Mutating a nanobody against an Acidobacteriota transporter

The surface this nanobody covers is a patchwork of strands and loops, with acidic and basic side chains set among prolines and glycines. It belongs to a transporter from Acidobacteriota, possibly just one domain of it. Every structure and outcome here is a model's prediction, and none is an experimental result.

Target sequence: MTQLRCALLGAATLLCMAQMRAQTPTVETPEANPGRPTVSTPATLTPVGYLQFENGGLYAQTSPEFKTRFGINQVTKLAVTSRLQLLALSEPFVHATGAEVSGDRPGEVFAGLQAVALSGTGHTPTVSLSYIRRLYESPAPEIDIGTFRQSALFLVSNDLGGFHFDVNGVFSEQAEGTVRRGQFGQTLSVSHPLARFTISGELWHFTQPLTRGNAVGNLWAGSYPIRKNLVVDAGFDHGLTSTSTHWEEFAGFTYVLPHRLWGGREKH

Starting nanobody: EVKLVESGGGLVQPGGSLRLSCAASGSSFRFNFMGWYRQTPGKQRDLVADIISSGGTDYGDSVKGRFTISRDNTKNTVYLQMNSLKPEDTAVYYCYGKLSKGRKYWGQGTQVTVSS

Structure prediction before any mutation:
Amino acid sequence: MTQLRCALLGAATLLCMAQMRAQTPTVETPEANPGRPTVSTPATLTPVGYLQFENGGLYAQTSPEFKTRFGINQVTKLAVTSRLQLLALSEPFVHATGAEVSGDRPGEVFAGLQAVALSGTGHTPTVSLSYIRRLYESPAPEIDIGTFRQSALFLVSNDLGGFHFDVNGVFSEQAEGTVRRGQFGQTLSVSHPLARFTISGELWHFTQPLTRGNAVGNLWAGSYPIRKNLVVDAGFDHGLTSTSTHWEEFAGFTYVLPHRLWGGREKH
Amino acid sequence: EVKLVESGGGLVQPGGSLRLSCAASGSSFRFNFMGWYRQTPGKQRDLVADIISSGGTDYGDSVKGRFTISRDNTKNTVYLQMNSLKPEDTAVYYCYGKLSKGRKYWGQGTQVTVSS
Repeated sequence: MTQLRCALLGAATLLCMAQMRAQTPTVETPEANPGRPTVSTPATLTPVGYLQFENGGLYAQTSPEFKTRFGINQVTKLAVTSRLQLLALSEPFVHATGAEVSGDRPGEVFAGLQAVALSGTGHTPTVSLSYIRRLYESPAPEIDIGTFRQSALFLVSNDLGGFHFDVNGVFSEQAEGTVRRGQFGQTLSVSHPLARFTISGELWHFTQPLTRGNAVGNLWAGSYPIRKNLVVDAGFDHGLTSTSTHWEEFAGFTYVLPHRLWGGREKH
Repeated sequence: EVKLVESGGGLVQPGGSLRLSCAASGSSFRFNFMGWYRQTPGKQRDLVADIISSGGTDYGDSVKGRFTISRDNTKNTVYLQMNSLKPEDTAVYYCYGKLSKGRKYWGQGTQVTVSS
């Protein structure tokens, strides 16, 4: 009885493991697809079925809205198909000084999705559309691009001669009380490998219909792959207009949890 | 324009060894990720091995302990040492290179045949 039960349990276990191996593709570590630290979002999706976490700290100084601001940011991504990705964004912690609302508090929470309209091949770019909606409003002071109730994004990514390009067009609804205004933004980031690192540079522009006219700035960063699924970054952003935050400094990481949530495999 | 060129494929008997090489020609930059996939007719490409710019490696389960990937840190060149080859290793081996935020670039492939 015990030997038969052990044999049946052992056989069932081996059969389940064999079925899992026969149905599961060759296991590989998923590749991170960093969206940080640039304002530009890549048009490409994260590995299908894997959770990607993007987390960092950002210290900003010298702005019309505050003297200093430190925020912890997070973006969580899950591509549910090769063409659809879910997004959750927040600032769990904000510390501000010299602002109308100073001190410690949570920032805002957003949710959204990104859909691939054209998958890039050869010289053809990847084109995506994204929609993001605010779920929780916070009184914490905002950085120069402000906040939004909802946003639609047009995303283009391509590679040329070792350079990687991300271009965004951003159309947001900003509101204060009963007043609603459209915000338009445009961003361009360019990155290139340098030894074991990647160097990124970015120009960004946003209208600021509720607080000020226009904000323009540039961002410079380095990133380093510690593992296939873990990339760290650090850099700075410099405001080029009087309506922009003068300096921002940041560091963070992009991590893909190496456990696929459901069956199927990432195509390469 | 960047081009990946594989070499070192061929016919070998079971238990033998081969060394594959892949060089990125026409580039002044290093890929952040480089590695190898393989494909048999009618099947999807499967990871064999890859290596990242910091030195970390990843291997397919069926090749762990038999294959070793390495990279020349001063060149855009990746090598695959294949030992204890089996008939099941017969496939077209494709080299790839990738920037951190970019998509994969693929070589033309090299045939590896393990047969008596």

Residues are numbered sequentially along each chain, without an antibody numbering scheme. All mutations are in the binder, and each design is made from and compared with the parent, the best design so far.

Are Ile52 to Ser, Asp58 to Asn and Arg103 to Lys tolerated without loss of affinity? No, predicted affinity falls sharply, and no reliable complex emerges. In the parent, Ile52 lies against target Pro225, Arg227 and Lys228, Asp58 forms a salt bridge with Lys228, and Arg103 hydrogen-bonds to target Asn158 and the backbone of Gly122 and Thr124. Serine is smaller, asparagine is uncharged and lysine has fewer donors, so any could contribute.

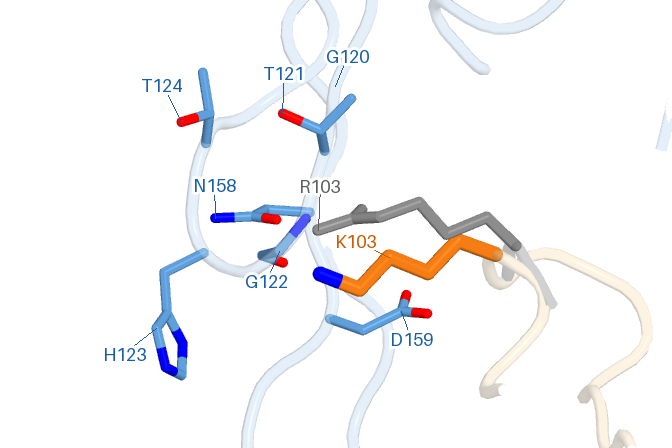
Arg103 to Lys on the earlier pose near target Gly122, Thr124 and Asn158, with the old side chain gray, the new orange and the target blue. Only one of the repeated predictions is pictured each time, with dashes for its possible hydrogen bonds; the text goes by what most predictions agree on, which may be fewer bonds.

How does a design with Asn32 to Arg and Ser100 to Asn stack up against the parent? Far behind in predicted binding, with its placement uncertain. Asn32 in CDR1 hydrogen-bonds to target Thr198, which Ser100 in CDR3 only grazes. Larger side chains may crowd this spot.

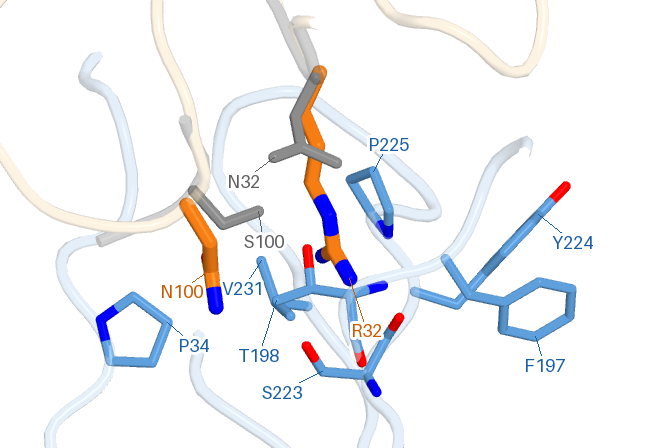
Asn32 to Arg and Ser100 to Asn on the earlier pose, near target Pro34 and Thr198.

Do Gly102 to Arg and Arg103 to Trp hurt or help? They hurt predicted binding badly, leaving no trustworthy arrangement. Gly102 sits at the fringe of target Asp159 and His164. An arginine there apparently cannot make up for replacing Arg103, and may itself disturb CDR3.

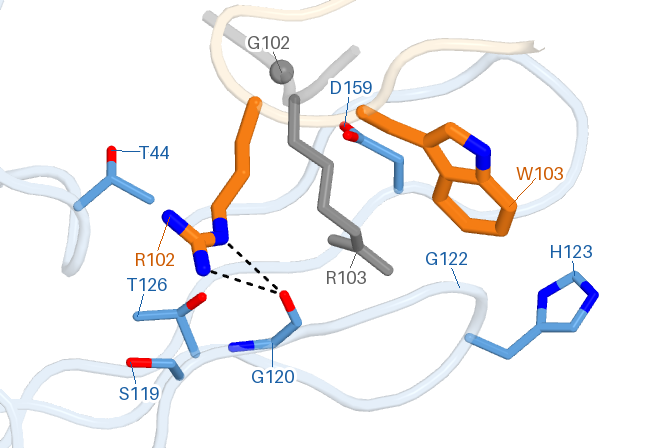
Gly102 to Arg and Arg103 to Trp, near target Gly122 and Asp159.

After Arg30 to Ser, Ser54 to Phe and Asp58 to Tyr, does the binder attach better? No, it is predicted to attach far less well, in no clear orientation. The parent's Arg30 only brushes target Pro193, but in CDR2, Ser54 hydrogen-bonds to the target's Pro225 backbone and Asp58 to its Thr29. Bulky rings probably suit these small polar sites poorly.

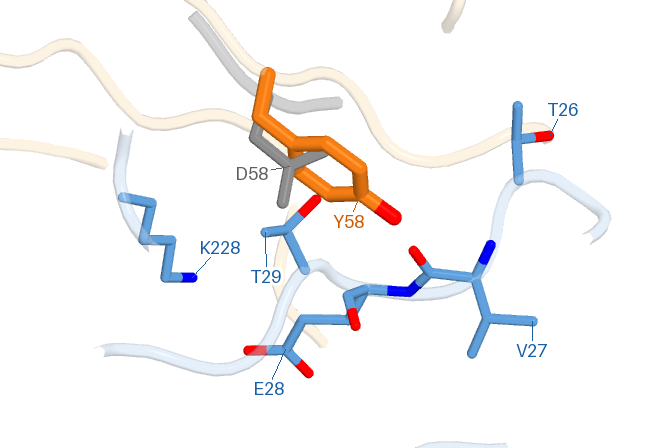
Asp58 to Tyr, near target Thr29 and Lys228.

How does a design with Tyr59 to Phe and Arg103 to Asp fare? Much worse in the prediction. Either ring at 59 scarcely reaches target Val27, whereas Asp103 loses the arginine's hydrogen bonds and brings negative charge near target Asp159. That makes position 103 the likelier cause.

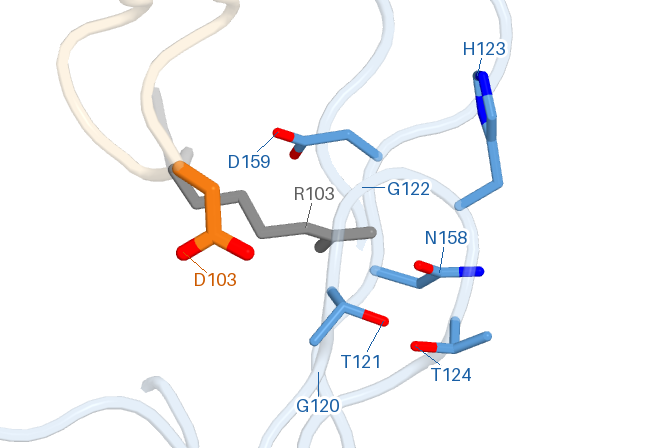
Arg103 to Asp, near target Gly122, Asn158 and Asp159.

Should we expect Phe29 to Leu, Asn32 to Trp and Gly102 to Arg to boost binding? No, expect a steep decline, with no dependable complex. The parent's Phe29 rests on target Gly161, Gly162, His192 and Pro193. That ring goes, along with the Asn32 link to target Thr198 and the flexibility of glycine, and the effects cannot be separated.

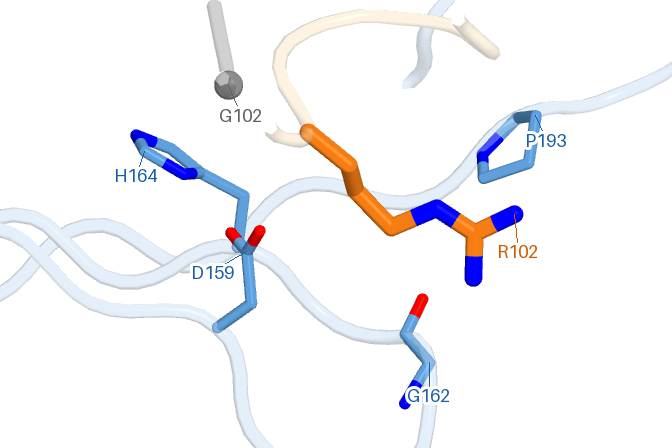
Gly102 to Arg, near target Asp159 and His164.

Can the binder take Ser53 to Met, Tyr96 to Arg and Lys101 to Asn without losing affinity? No, a large loss is predicted, and the docking becomes unreliable. In the parent, Ser53 hydrogen-bonds to the target's Arg196 backbone and Tyr96 to its Glu31, while Lys101 lies along target Pro34 and His164. Methionine lacks the hydroxyl and asparagine the reach, which may both matter.

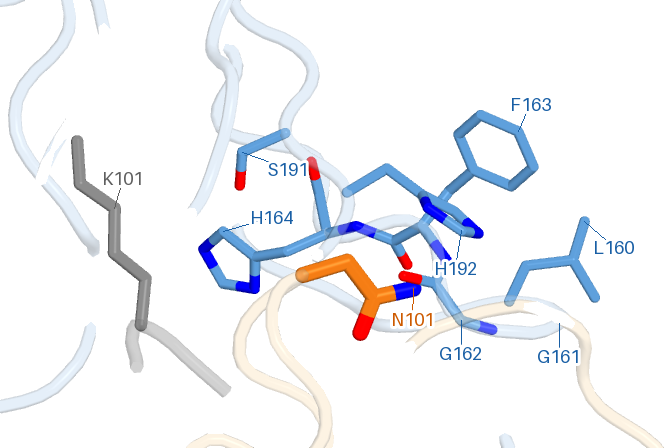
Lys101 to Asn on the earlier pose, near target Phe163 and His164.

Where do Phe33 to Tyr and Tyr96 to Phe put the design relative to the parent? Ahead in predicted binding, so it becomes the parent, and both mutations carry forward. Tyr33 keeps a ring against target Glu31 and Pro225, while Phe96 gives up the hydrogen bond to Glu31. Binder Lys104 loses its salt bridge there too, but Lys101 gains one with target Asp166, and Leu99 reaches target Phe163. The benefit may come from CDR3 settling differently, though neither mutation can be credited alone.

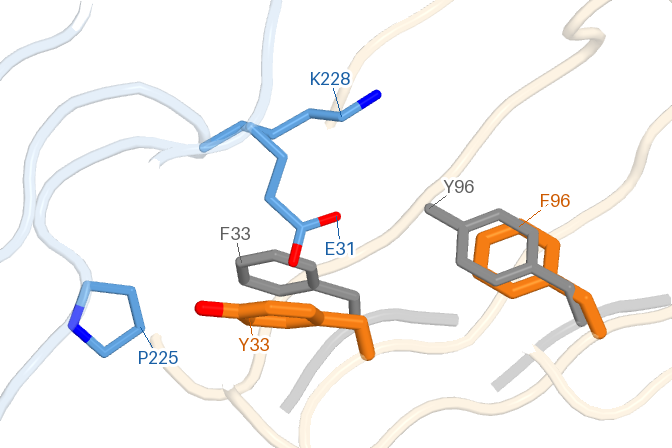
Phe33 to Tyr and Tyr96 to Phe, near target Glu31 and Pro225.

Is binding helped or hurt by Tyr33 to Lys, Leu99 to Arg and Arg103 to Ser? It is predicted to be severely hurt, with no convincing fit. The parent's Leu99 nestles against target Gly162, Phe163 and Pro193, a largely nonpolar patch that is probably a poor home for a charge. The ring at 33 and the hydrogen-bonding arginine at 103 are also removed.

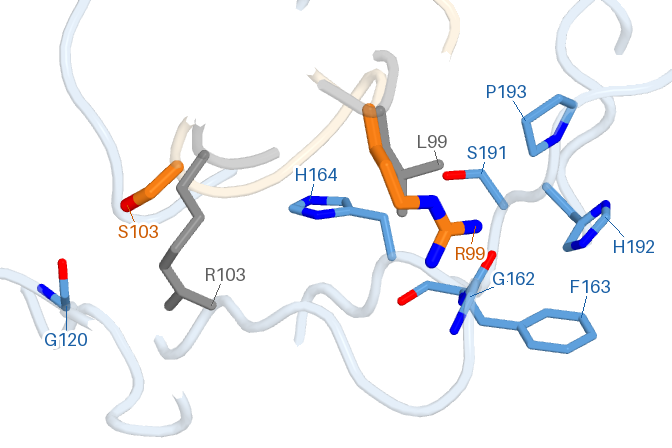
Leu99 to Arg and Arg103 to Ser on the earlier pose, near target Gly120, Phe163 and Pro193.

With Asp50 to Asn and Leu99 to Asp, does the binder hold on better than before? No, its predicted hold is much weaker and its position unresolved. Neutralizing Asp50 should ease repulsion from target Glu28, but it forfeits a salt bridge to target Lys228. Asp99 meanwhile offers the nonpolar patch a charge again, this time negative.

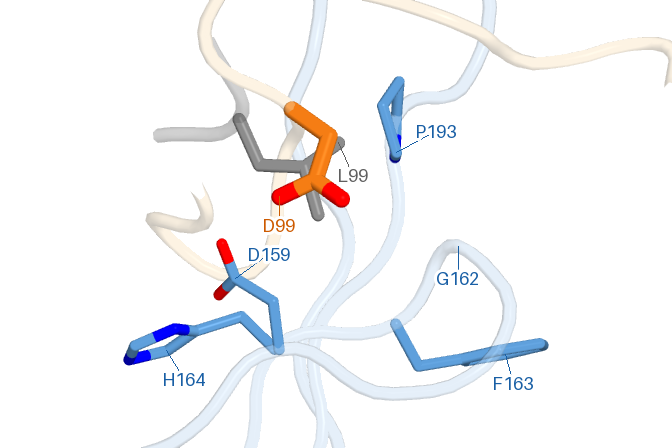
Leu99 to Asp on the earlier pose, near target Phe163 and Pro193.

How do Asp58 to Asn and Arg103 to Met fare against the target? Far worse than the parent by prediction, without a credible complex. Both keep roughly the old shape while dropping the charge. Asparagine cannot form the salt bridge to target Lys228, and methionine cannot donate to the target's Gly122 and Thr124 backbone, suggesting that shape alone is insufficient at one or both sites.

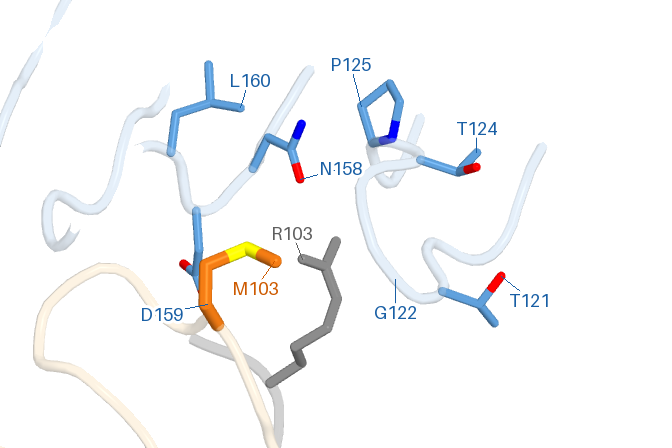
Arg103 to Met on the earlier pose, near target Gly122, Thr124 and Asn158.

Is a boost likely from Tyr33 to Ile and Lys101 to Tyr? No, a large decline is expected, and the binder finds no definite seat. Isoleucine lacks the flat face that Tyr33 presents to target Pro225, and tyrosine cannot reproduce the Lys101 salt bridge to target Asp166. Either could be responsible.

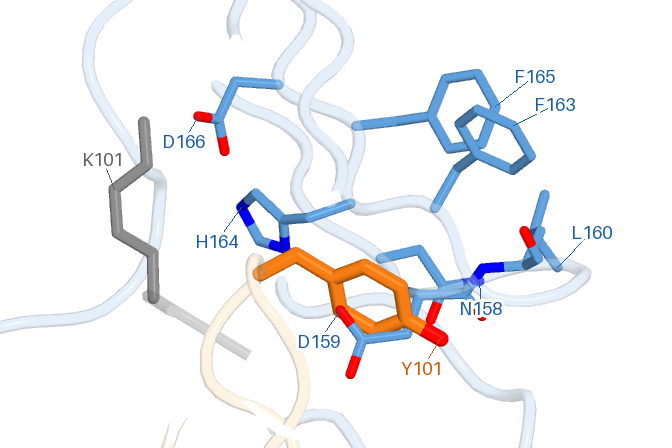
Lys101 to Tyr on the earlier pose, near target His164 and Asp166.

Does affinity survive Ser28 to Leu, Tyr33 to Glu and Lys98 to Asn? No, computed affinity drops steeply, and the geometry is in doubt. The parent's Ser28 has no lasting contact, but Tyr33 and Lys98 both meet target Glu31, the lysine through a salt bridge. Adding a negative charge while removing a positive one probably makes this spot repulsive.

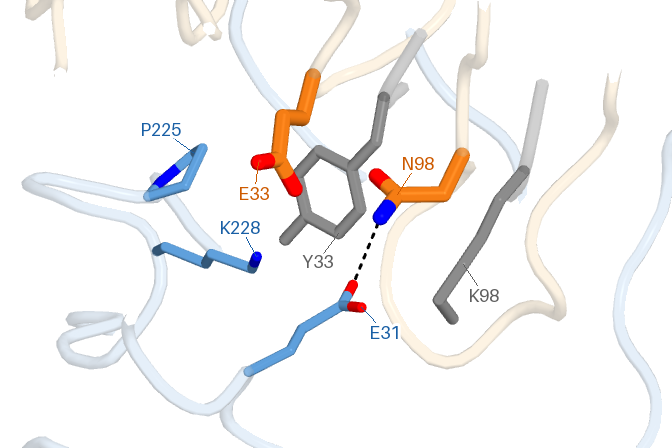
Tyr33 to Glu and Lys98 to Asn, near target Glu31 and Pro225.

How does a design with Phe31 to Tyr, Ile52 to Ser and Lys98 to Arg compare with the parent? It trails far behind in predicted binding, with no firm placement. Binder Phe31 makes no regular contact, and arginine preserves the charge facing target Glu31. Suspicion falls on losing the Ile52 bulk against target Pro225, Arg227 and Lys228, though that mutation is never tested alone.

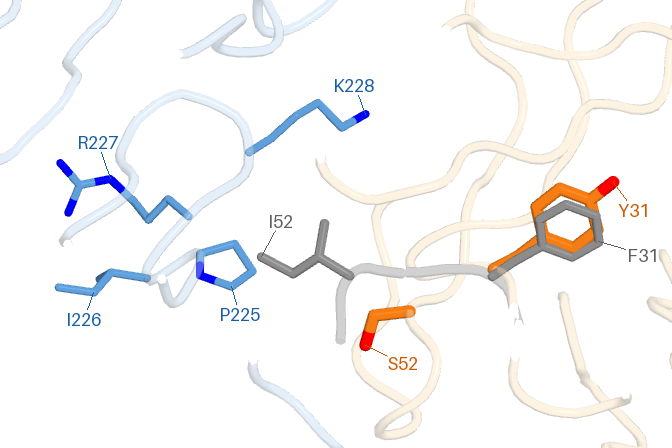
Ile52 to Ser and Phe31 to Tyr, with target Pro225, Arg227 and Lys228.

Do Asn32 to Glu, Gly102 to His and Arg103 to Leu help or hurt? They hurt greatly in the prediction, and the binder shifts. His102 makes new hydrogen bonds with target Gly122, Thr126 and Asp159, but Leu103 merely leans on Gly122 and Asp159, without the arginine's bonds. Glu32 trades the link to target Thr198 for a like charge near target Glu31, and binder Tyr33 slips off target Pro225. New contacts need not repay those they displace.

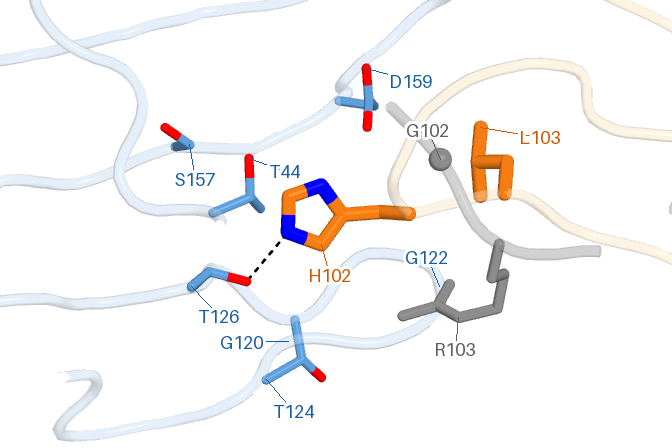
Gly102 to His and Arg103 to Leu near target Gly122, Thr126 and Asp159, with the old binder laid onto the new pose.

Does the binder attach better after Arg30 to Trp, Tyr33 to Ile and Leu99 to Val? No, it is predicted to attach less well. Trp30 gains contact with target His192 and Pro193, but Ile33 leaves target Glu31 and Pro225 for Lys228, and the shorter Val99 only skims the leucine's patch. Hydrophobic character seems to need the proper size and shape too.

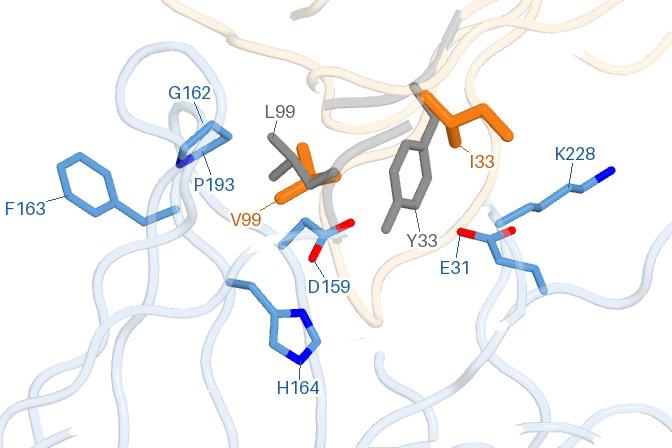
Leu99 to Val and Tyr33 to Ile, near target Glu31, Phe163, Pro193 and Lys228.

How does a design with Ser28 to Tyr, Phe29 to Arg and Lys101 to Arg fare? Better in predicted binding, and all three mutations are kept. Arg29 gives up the phenylalanine's contacts, but Tyr28 now covers target Asp159 and Gly162, and binder Ser27 meets target Gly161. Arg101 retains the salt bridge to target Asp166 and adds hydrogen bonds to target Thr38 and the backbone of Pro34 and Gly35. Its broad guanidinium group plausibly suits this loop, although the credit cannot be divided.

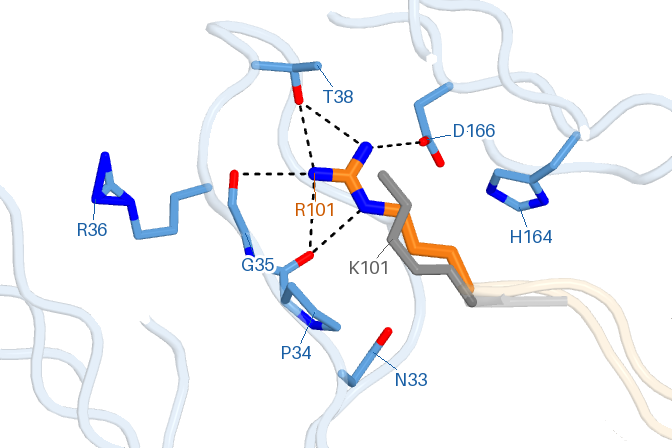
Lys101 to Arg, near target Pro34, Gly35, Thr38 and Asp166.

This design is the best overall, carrying Ser28 to Tyr, Phe29 to Arg, Phe33 to Tyr, Tyr96 to Phe and Lys101 to Arg. It is predicted to bind far better than the start, with a confidently modelled interface.

Final nanobody: EVKLVESGGGLVQPGGSLRLSCAASGSYRRFNYMGWYRQTPGKQRDLVADIISSGGTDYGDSVKGRFTISRDNTKNTVYLQMNSLKPEDTAVYYCFGKLSRGRKYWGQGTQVTVSS

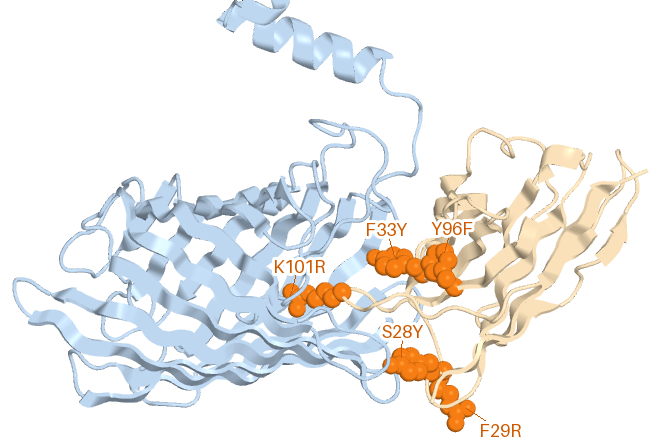
The whole final complex, with the target pale blue, the binder pale orange and side chains that differ from the start as orange spheres.

What does this target want from a binder? Since every design combines mutations, each preference is an inference. In CDR3, the predictions favor Arg103 for the target's Gly122 and Thr124 backbone and Asn158, a long positive side chain at 101 for target Asp166, Lys98 for target Glu31, and Leu99 for the patch around target Phe163 and Pro193. In CDR1, they favor an aromatic ring at 33 against target Glu31 and Pro225, Asn32 beside target Thr198, and possibly tyrosine at 28. In CDR2, they favor Ile52 with Asp50 and Asp58 around target Lys228, and serines at 53 and 54 to hydrogen-bond with the target backbone.

The predictions argue against replacing Arg103, charging or shortening Leu99, losing the ring at 33, removing the acids that pair with target Lys228, and adding negative charge near target Glu31 or Asp159.